A methionine at the very start of the target chain lay at the heart of the binding site, near a nonpolar patch bordered by charged side chains. The target was a Replication protein A C-terminal domain-containing protein from Pseudomonas, and the binder was a helical minibinder of 64 residues. All structures and outcomes described here were predicted computationally, and none was tested in the laboratory.

Target sequence: MLKRAKKAILDSGDFLPQDQIAQRLGLPPTTLKAALDEWETEGHIFSIQDSGCSLFPTYVFQDRTEHGPMPELTAILDVLRTKKDGWGIAFWFASSNGYIGGCRPQDVLFSDADKLLLAATDEVSGVTHG

Starting binder: SFVEENFDEILEKAPHYGISEDILRLLIREYGSDDARSPEELLDAYRFRANSPEFKEAYKKYRA

Here is the predicted structure of the unmutated complex.
């Protein structure tokens, strides 16, 4: 079951290895590798692990992303990480969410980041003290 | 299996994911649970699968 759900995420094209992120953004691979390592260490982005490889979400970058992931993502990830690993975060971003009118969080990240922070807070609170 | 050993906890937590008992039992039947290591990991994946058009059609047929 879990393998098939993960395969659906992998087949969506929403996650790419660092080389393909670099190509998409038009950045040198070595520059982006160092940036992704630092961003992940500082909590500005998340990754999923597939067959020993780190894959990064494409939907957190704007075109021509000279400044890295969307800044509001950090607060959302800080909340979600209290209860979820990278795959749990990926599933949350990909699942229709009633807090935002049935949209997927990944589809409204740039338009409704404040609502996503509230939705993430609700997500982890219900699990903790239900 | 993980679900058999942990069903009461999974059922208790399922409403926080928007999963009713009927939906939970159908998800178990359609997809199984053999590779999950926590109720939360299972329910994250189940909620993702339950939003699919294929599952929504299966549920309509189940209730018809």
């Amino acid at each position: 079951m879990l393998k098939r759900a993960k395969k659906a995420i992998l087949d969506s094209g929403d996650f790419l290895p660092q080389d393909q992120i670099a190509q998409r953004l038009g950045l040198p691979p070595t520059t982006l590798k160092a940036a992704l390592d630092e961003w992940e260490t500082e909590g500005h982005i998340f990754s999923i692990q597939d067959s020993g490889c780190s894959l990064f979400p494409t939907y957190v970058f704007q075109d021509r992303t000279e400044h890295g992931p969307m800044p509001e993502l950090t607060a959302i990830l800080d909340v979600l990480r209290t209860k979820k690993d990278g795959w749990g975060i990926a599933f949350w971003f990909a699942s229709s969410n009633g807090y935002i009118g049935g949209c997927r969080p990944q589809d409204v990240l740039f338009s409704d980041a404040d609502k996503l922070l509230l939705a993430a807070t609700d997500e982890v609170s219900g699990v903790t003290h239900g | 299996s993980f679900v058999e050993e942990n069903f009461d906890e999974i059922l208790e937590k399922a409403p926080h994911y928007g999963i009713s008992e009927d939906i939970l039992r159908l998800l178990i039947r359609e997809y199984g649970s053999d590779d999950a290591r926590s109720p939360e990991e299972l329910l994250d994946a189940y909620r993702f699968r339950a939003n699919s058009p294929e599952f929504k059609e299966a549920y309509k047929k189940y209730r018809a």

Initially, the binder's third helix supplied most of the interface. It met target Met1 and Leu2, set its own Phe48 against the patch around target Phe91, and formed salt bridges with target Lys84 and Glu123. Each step made replacements in the template, meaning the best binder up to that point.

## Step 1: position 42

Leu42→Phe, in helix 3, weakened predicted binding and was not kept. Leucine had rested against target Met1, which phenylalanine only grazed. Binder Asp35 lost its hydrogen bonds to the backbone of target Leu2 and Lys3, while its neighbour Asp34 gained one to Leu2. The rigid ring probably fitted poorly and disturbed this loop.

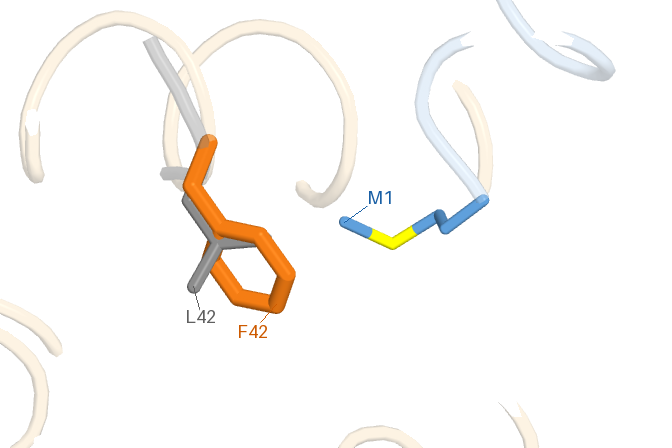
Leu42→Phe beside target Met1, with the old side chain in gray, the new one in orange and the target in blue. Throughout, dashed lines are the polar contacts of just the one model drawn; the description keeps to bonds found in a majority of the models.

## Step 2: positions 23 and 49

Ile23→Glu with Arg49→Lys left predicted binding about the same, and the template stood. Position 23, in helix 2, had no lasting target contact in either form. In helix 3, lysine preserved both arginine's positive charge and its contact with target Ala5.

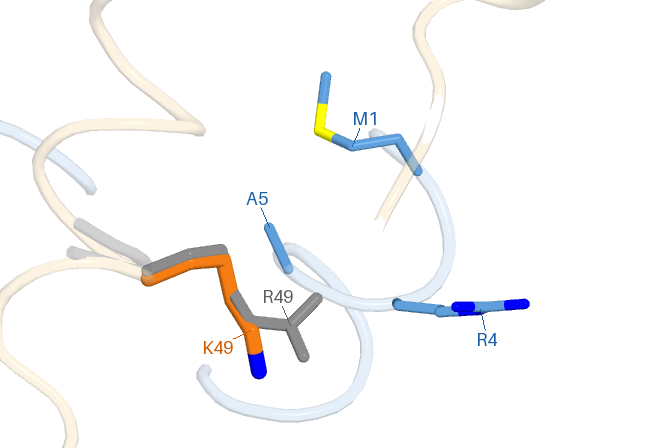
Arg49→Lys with target Met1, Arg4 and Ala5.

## Step 3: positions 41 and 44

With Glu41→Gln and Asp44→Gly, both in helix 3, the modelled interface deteriorated, and the pair was dropped. Glu41 had lain against target Leu2, while Asp44 had paired with target Lys84 and touched target Phe91. The variant docked differently, with Gln41 meeting target Asp11 and Gly13. Losing the salt bridge, or placing flexible glycine in a helix, may have contributed.

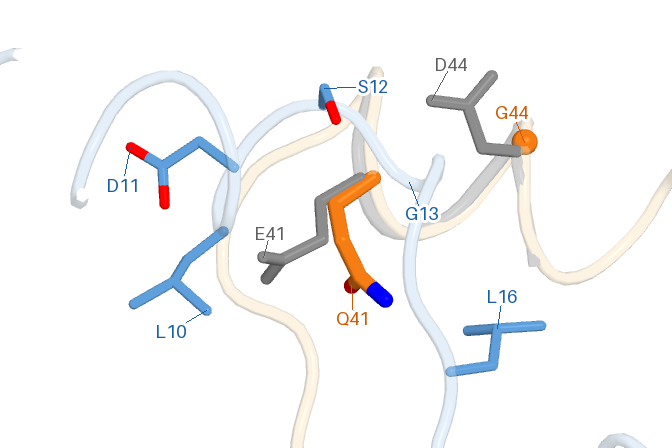
Glu41→Gln and Asp44→Gly near target Asp11 and Gly13, with the old binder superimposed on the new pose.

## Step 4: positions 16 and 41

His16→Glu with Glu41→Asp was expected to hurt greatly and was rejected. His16, in helix 1, had hydrogen-bonded to the backbone of target Gly126, which glutamate hardly reached. The shorter Asp41 lost target Leu2, and binder Asn51 separated from target Ser96. Several parts of the interface thus loosened together.

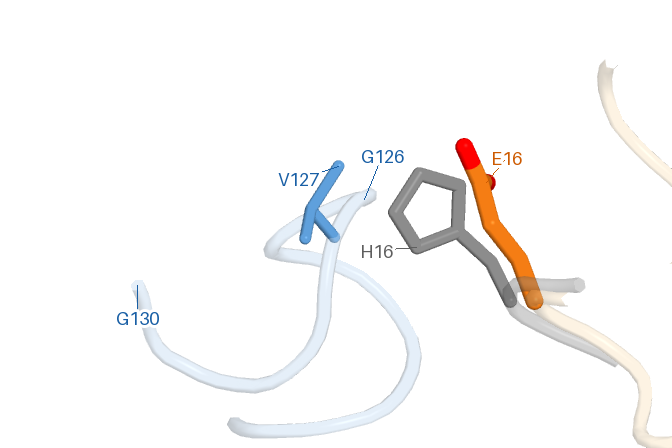
His16→Glu with target Gly126, Val127 and Gly130.

## Step 5: positions 16 and 44

Predicted binding was far weaker after His16→Asn and Asp44→Arg, so neither was retained. The variant could not be placed reliably on the target. Arginine would bring positive charge to where aspartate had paired with target Lys84, a plausible source of repulsion, although the histidine that bonded to target Gly126 was also gone.

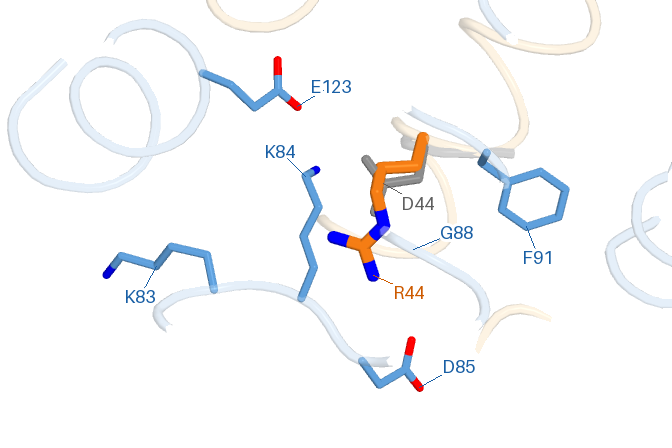
Asp44→Arg near target Lys84, Phe91 and Glu123, with the variant superimposed on the earlier design's pose.

## Step 6: positions 41 and 45

Glu41→Trp and Ala45→Leu, both in helix 3, worsened the modelled interface and were set aside. Tryptophan still met target Leu2, and leucine added that residue to alanine's partners, target Met1 and Phe91. Binder Arg37 gained a salt bridge to target Asp85. However, binder Asp35, Leu42 and Asp44 lost contacts with target Lys3, Met1 and Phe91, respectively, suggesting that the added bulk displaced its neighbours.

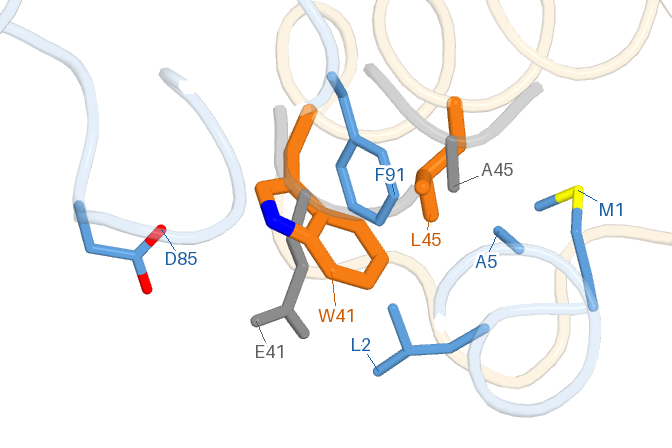
Ala45→Leu and Glu41→Trp with target Met1, Leu2, Asp85 and Phe91.

## Step 7: positions 31 and 47

Tyr31→Phe with Arg47→His made predicted binding much weaker, leaving the template unchanged. Tyr31, in helix 2, had touched target Met1. Arg47, in helix 3, had lain along target Ser95 and formed a salt bridge with target Glu123. No dependable arrangement emerged for the variant, but histidine, shorter and mostly uncharged, would be unlikely to sustain that bridge.

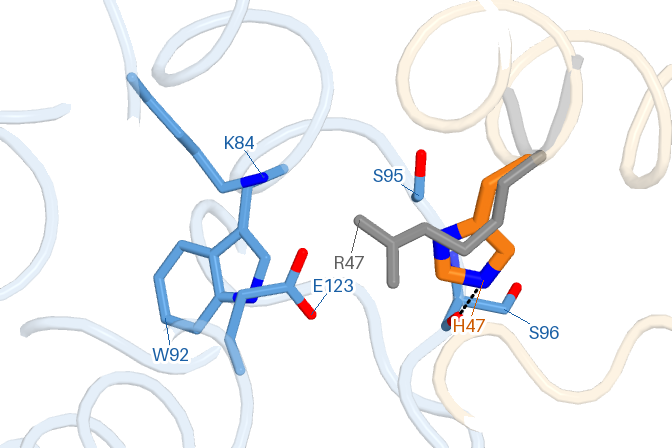
Arg47→His with target Lys84, Trp92, Ser95 and Glu123.

## Step 8: positions 35 and 44

The modelled interface deteriorated sharply with Asp35→Ala and Asp44→Leu, and both were discarded. The binder's placement became uncertain. Alanine's side chain could not reproduce the loop aspartate's hydrogen bonds to the target backbone, nor could leucine pair with target Lys84. Either loss might have been responsible.

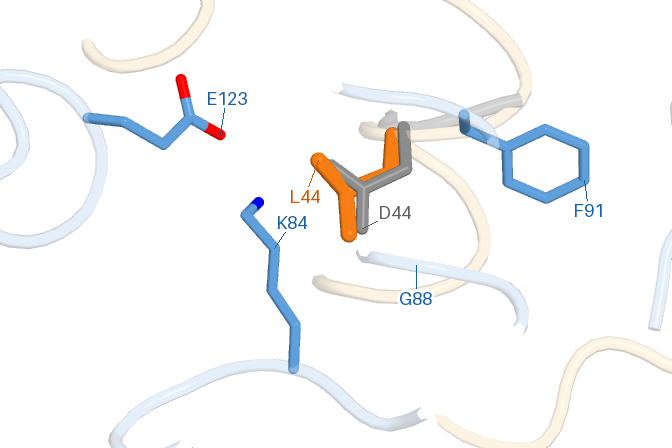
Asp44→Leu with target Lys84, Gly88, Phe91 and Glu123.

## Step 9: positions 31 and 47

Tyr31→Phe, now with Arg47→Met, was expected to hurt severely and was not adopted. The complex was too uncertain for contacts to be read. Methionine offered length but no charge for target Glu123. Because this step and step 7 both removed the hydroxyl of binder Tyr31, the damage could not be assigned to position 47 alone.

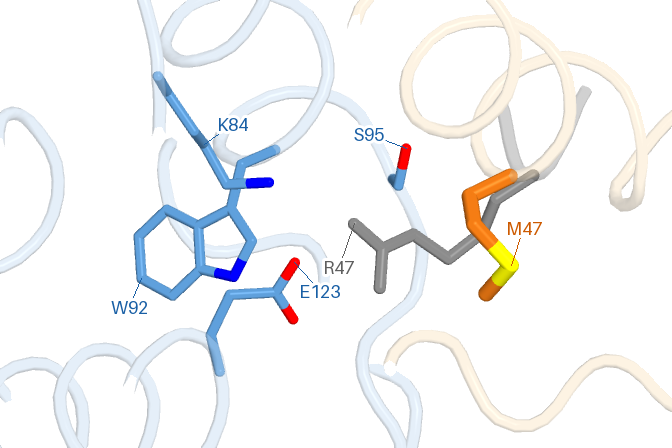
Arg47→Met with target Lys84, Trp92, Ser95 and Glu123.

## Step 10: position 41

Glu41→Asp alone gave weaker predicted binding, so glutamate stayed. Shortening the side chain by a methylene removed its contact with target Leu2 while leaving its negative charge near target Asp85. Binder Asn51 also lost its hydrogen bond to target Ser96. Aspartate apparently kept glutamate's electrostatic cost without the compensating packing.

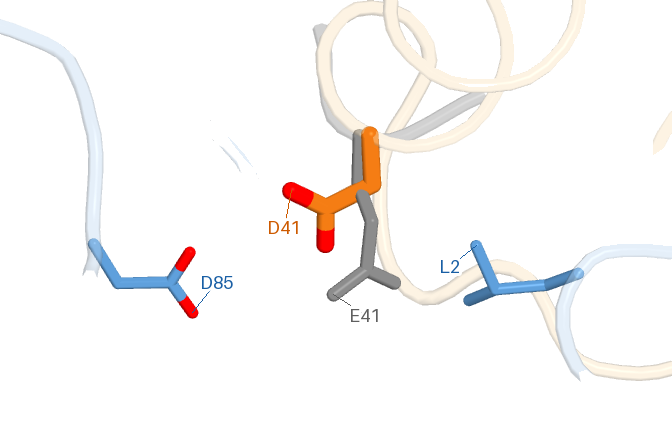
Glu41→Asp with target Leu2 and Asp85.

## Step 11: positions 33 and 51

With Ser33→Gly and Asn51→Gln, the modelled interface improved, and both entered the template. Loop position 33 only brushed target Met1 before and after. In helix 3, glutamine kept the hydrogen bond to the backbone of target Ser96, bonded to its side chain too, and reached target Ser95. The longer amide seemed to suit this polar loop, although a contribution from glycine could not be excluded.

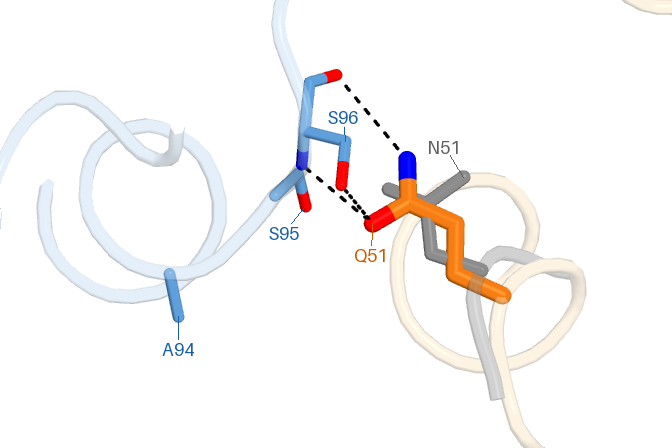
Asn51→Gln with target Ala94, Ser95 and Ser96.

## Step 12: position 49

Arg49→Leu strengthened predicted binding and was carried forward. Leucine retained the contact with target Ala5 and added target Met1, while binder Tyr31 gained contact with target Arg4. Since lysine had made no evident difference in step 2, these nonpolar partners probably preferred a hydrophobic side chain to a positively charged one.

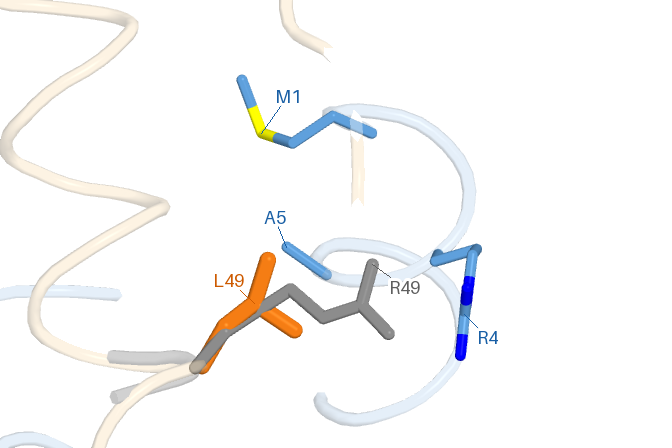
Arg49→Leu with target Met1, Arg4 and Ala5.

## Step 13: position 46

Tyr46→Leu, in helix 3, was expected neither to help nor to hurt, and tyrosine remained. Both side chains lay against target Met1, suggesting that nonpolar surface sufficed here without a ring or hydroxyl.

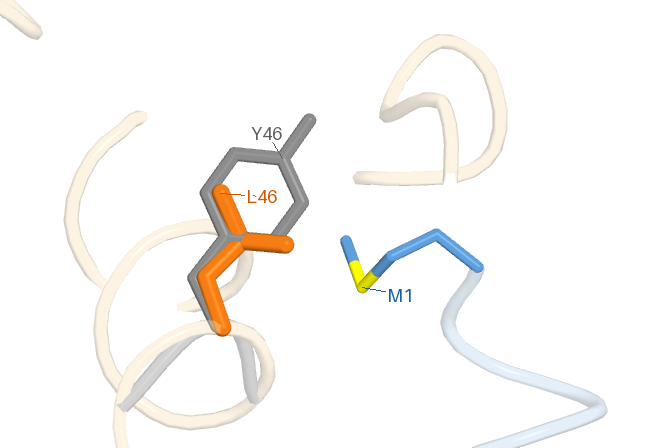
Tyr46→Leu beside target Met1.

## Step 14: position 54

After Glu54→Ser, in helix 4, predicted binding was essentially unchanged, and the template was kept. Both residues merely skimmed target Arg4. Despite its opposite charge, glutamate had formed no steady salt bridge there, so there was presumably little to lose.

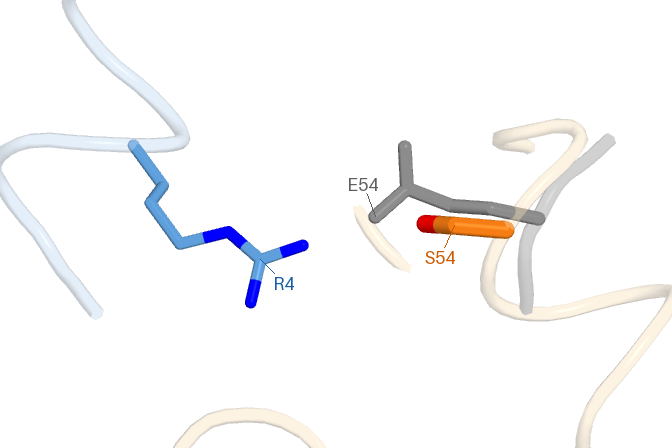
Glu54→Ser beside target Arg4.

## Step 15: positions 52 and 63

Ser52→Met with Arg63→Leu was expected to help, and the pair joined the template. Loop position 52 went from no lasting contact to a glancing one with target Ala8, while position 63, in helix 4, stayed out of the interface. Binder Leu49 reached target Arg4, and binder Gln51 gained a hydrogen bond to the backbone of target Ala94 but lost its packing against target Ser96. These small shifts did not clearly explain the gain or single out either replacement.

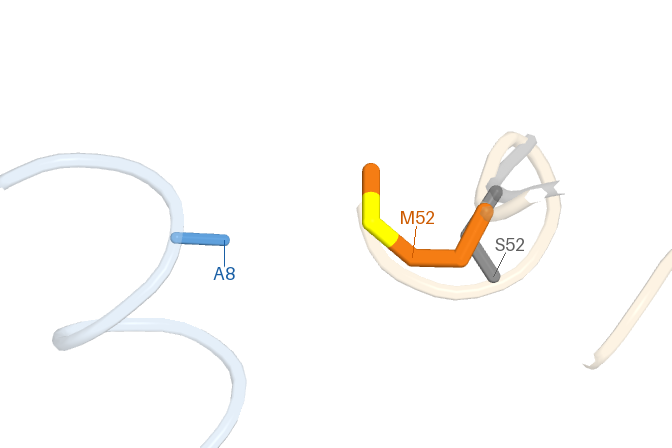
Ser52→Met beside target Ala8.

## Step 16: positions 45 and 48

Ala45→Ser and Phe48→Met caused a large deterioration of the modelled interface and were not kept. Serine held on to target Met1 but lost target Phe91. Methionine retained target Ala5, Ile9 and Phe91 but lost target Ala8 and Ala94, along with a backbone hydrogen bond to target Ser95. Binder Gln51 also lost contacts. A polar group and a narrower side chain together probably covered the nonpolar patch less well.

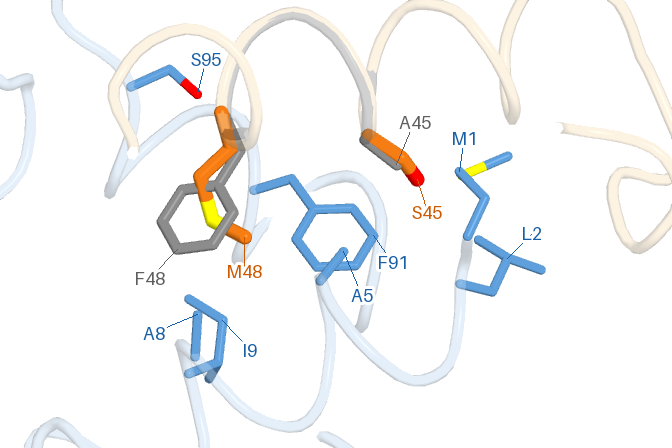
Phe48→Met and Ala45→Ser with target Met1, Ala5, Ala8, Ile9 and Phe91.

## Step 17: positions 42 and 47

Predicted binding became far weaker with Leu42→Val and Arg47→Leu, and both were rejected. Valine still touched target Met1, although binder Asp35 no longer did. Leu47 kept target Ser95 but could not form the salt bridge to target Glu123. That loss was the likeliest cause, consistent with steps 7 and 9, though position 47 was never changed alone.

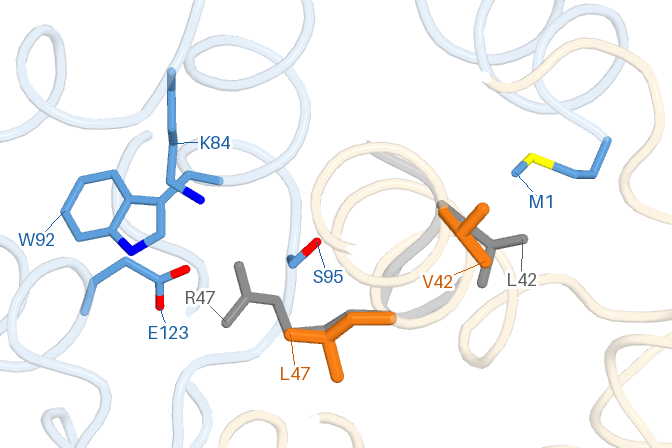
Arg47→Leu and Leu42→Val with target Met1, Lys84, Ser95 and Glu123.

## The resulting design

The best design was the template from step 15, carrying Ser33→Gly, Arg49→Leu, Asn51→Gln, Ser52→Met and Arg63→Leu. Its predicted binding was far stronger than that of the starting binder, and its interface was modelled with confidence.

Final binder: SFVEENFDEILEKAPHYGISEDILRLLIREYGGDDARSPEELLDAYRFLAQMPEFKEAYKKYLA

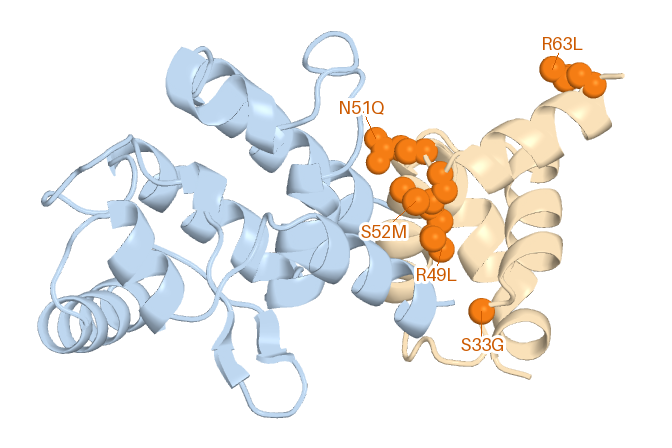
The final complex, with the target in pale blue, the binder in pale orange and side chains that differ from the start as orange spheres.

## What the target wanted

The predictions favored a nonpolar helical face over target Met1, Ala5 and Phe91. On the binder, this meant a broad aromatic ring at 48, a small alanine at 45, leucine at 42, and tyrosine or leucine at 46. Leucine at 49 was the only improvement traced to a single replacement.

Around that face, they favored polar binder side chains of suitable charge and reach: Asp44 for target Lys84, Arg47 for target Glu123, Gln51 for the loop at target Ser96, Asp35 for the target's N-terminal backbone, and Glu41 for packing against target Leu2. In the final model, binder Tyr31 also met target Met1 and Arg4, and binder Arg37 paired with target Asp85.

The predictions disfavored phenylalanine at 42 and aspartate at 41. On the less direct evidence of paired replacements, they also argued against added bulk at 41 and 45, serine at 45, losing the ring at 48, removing the charges at 35, 44 or 47, and replacing binder His16 or Tyr31.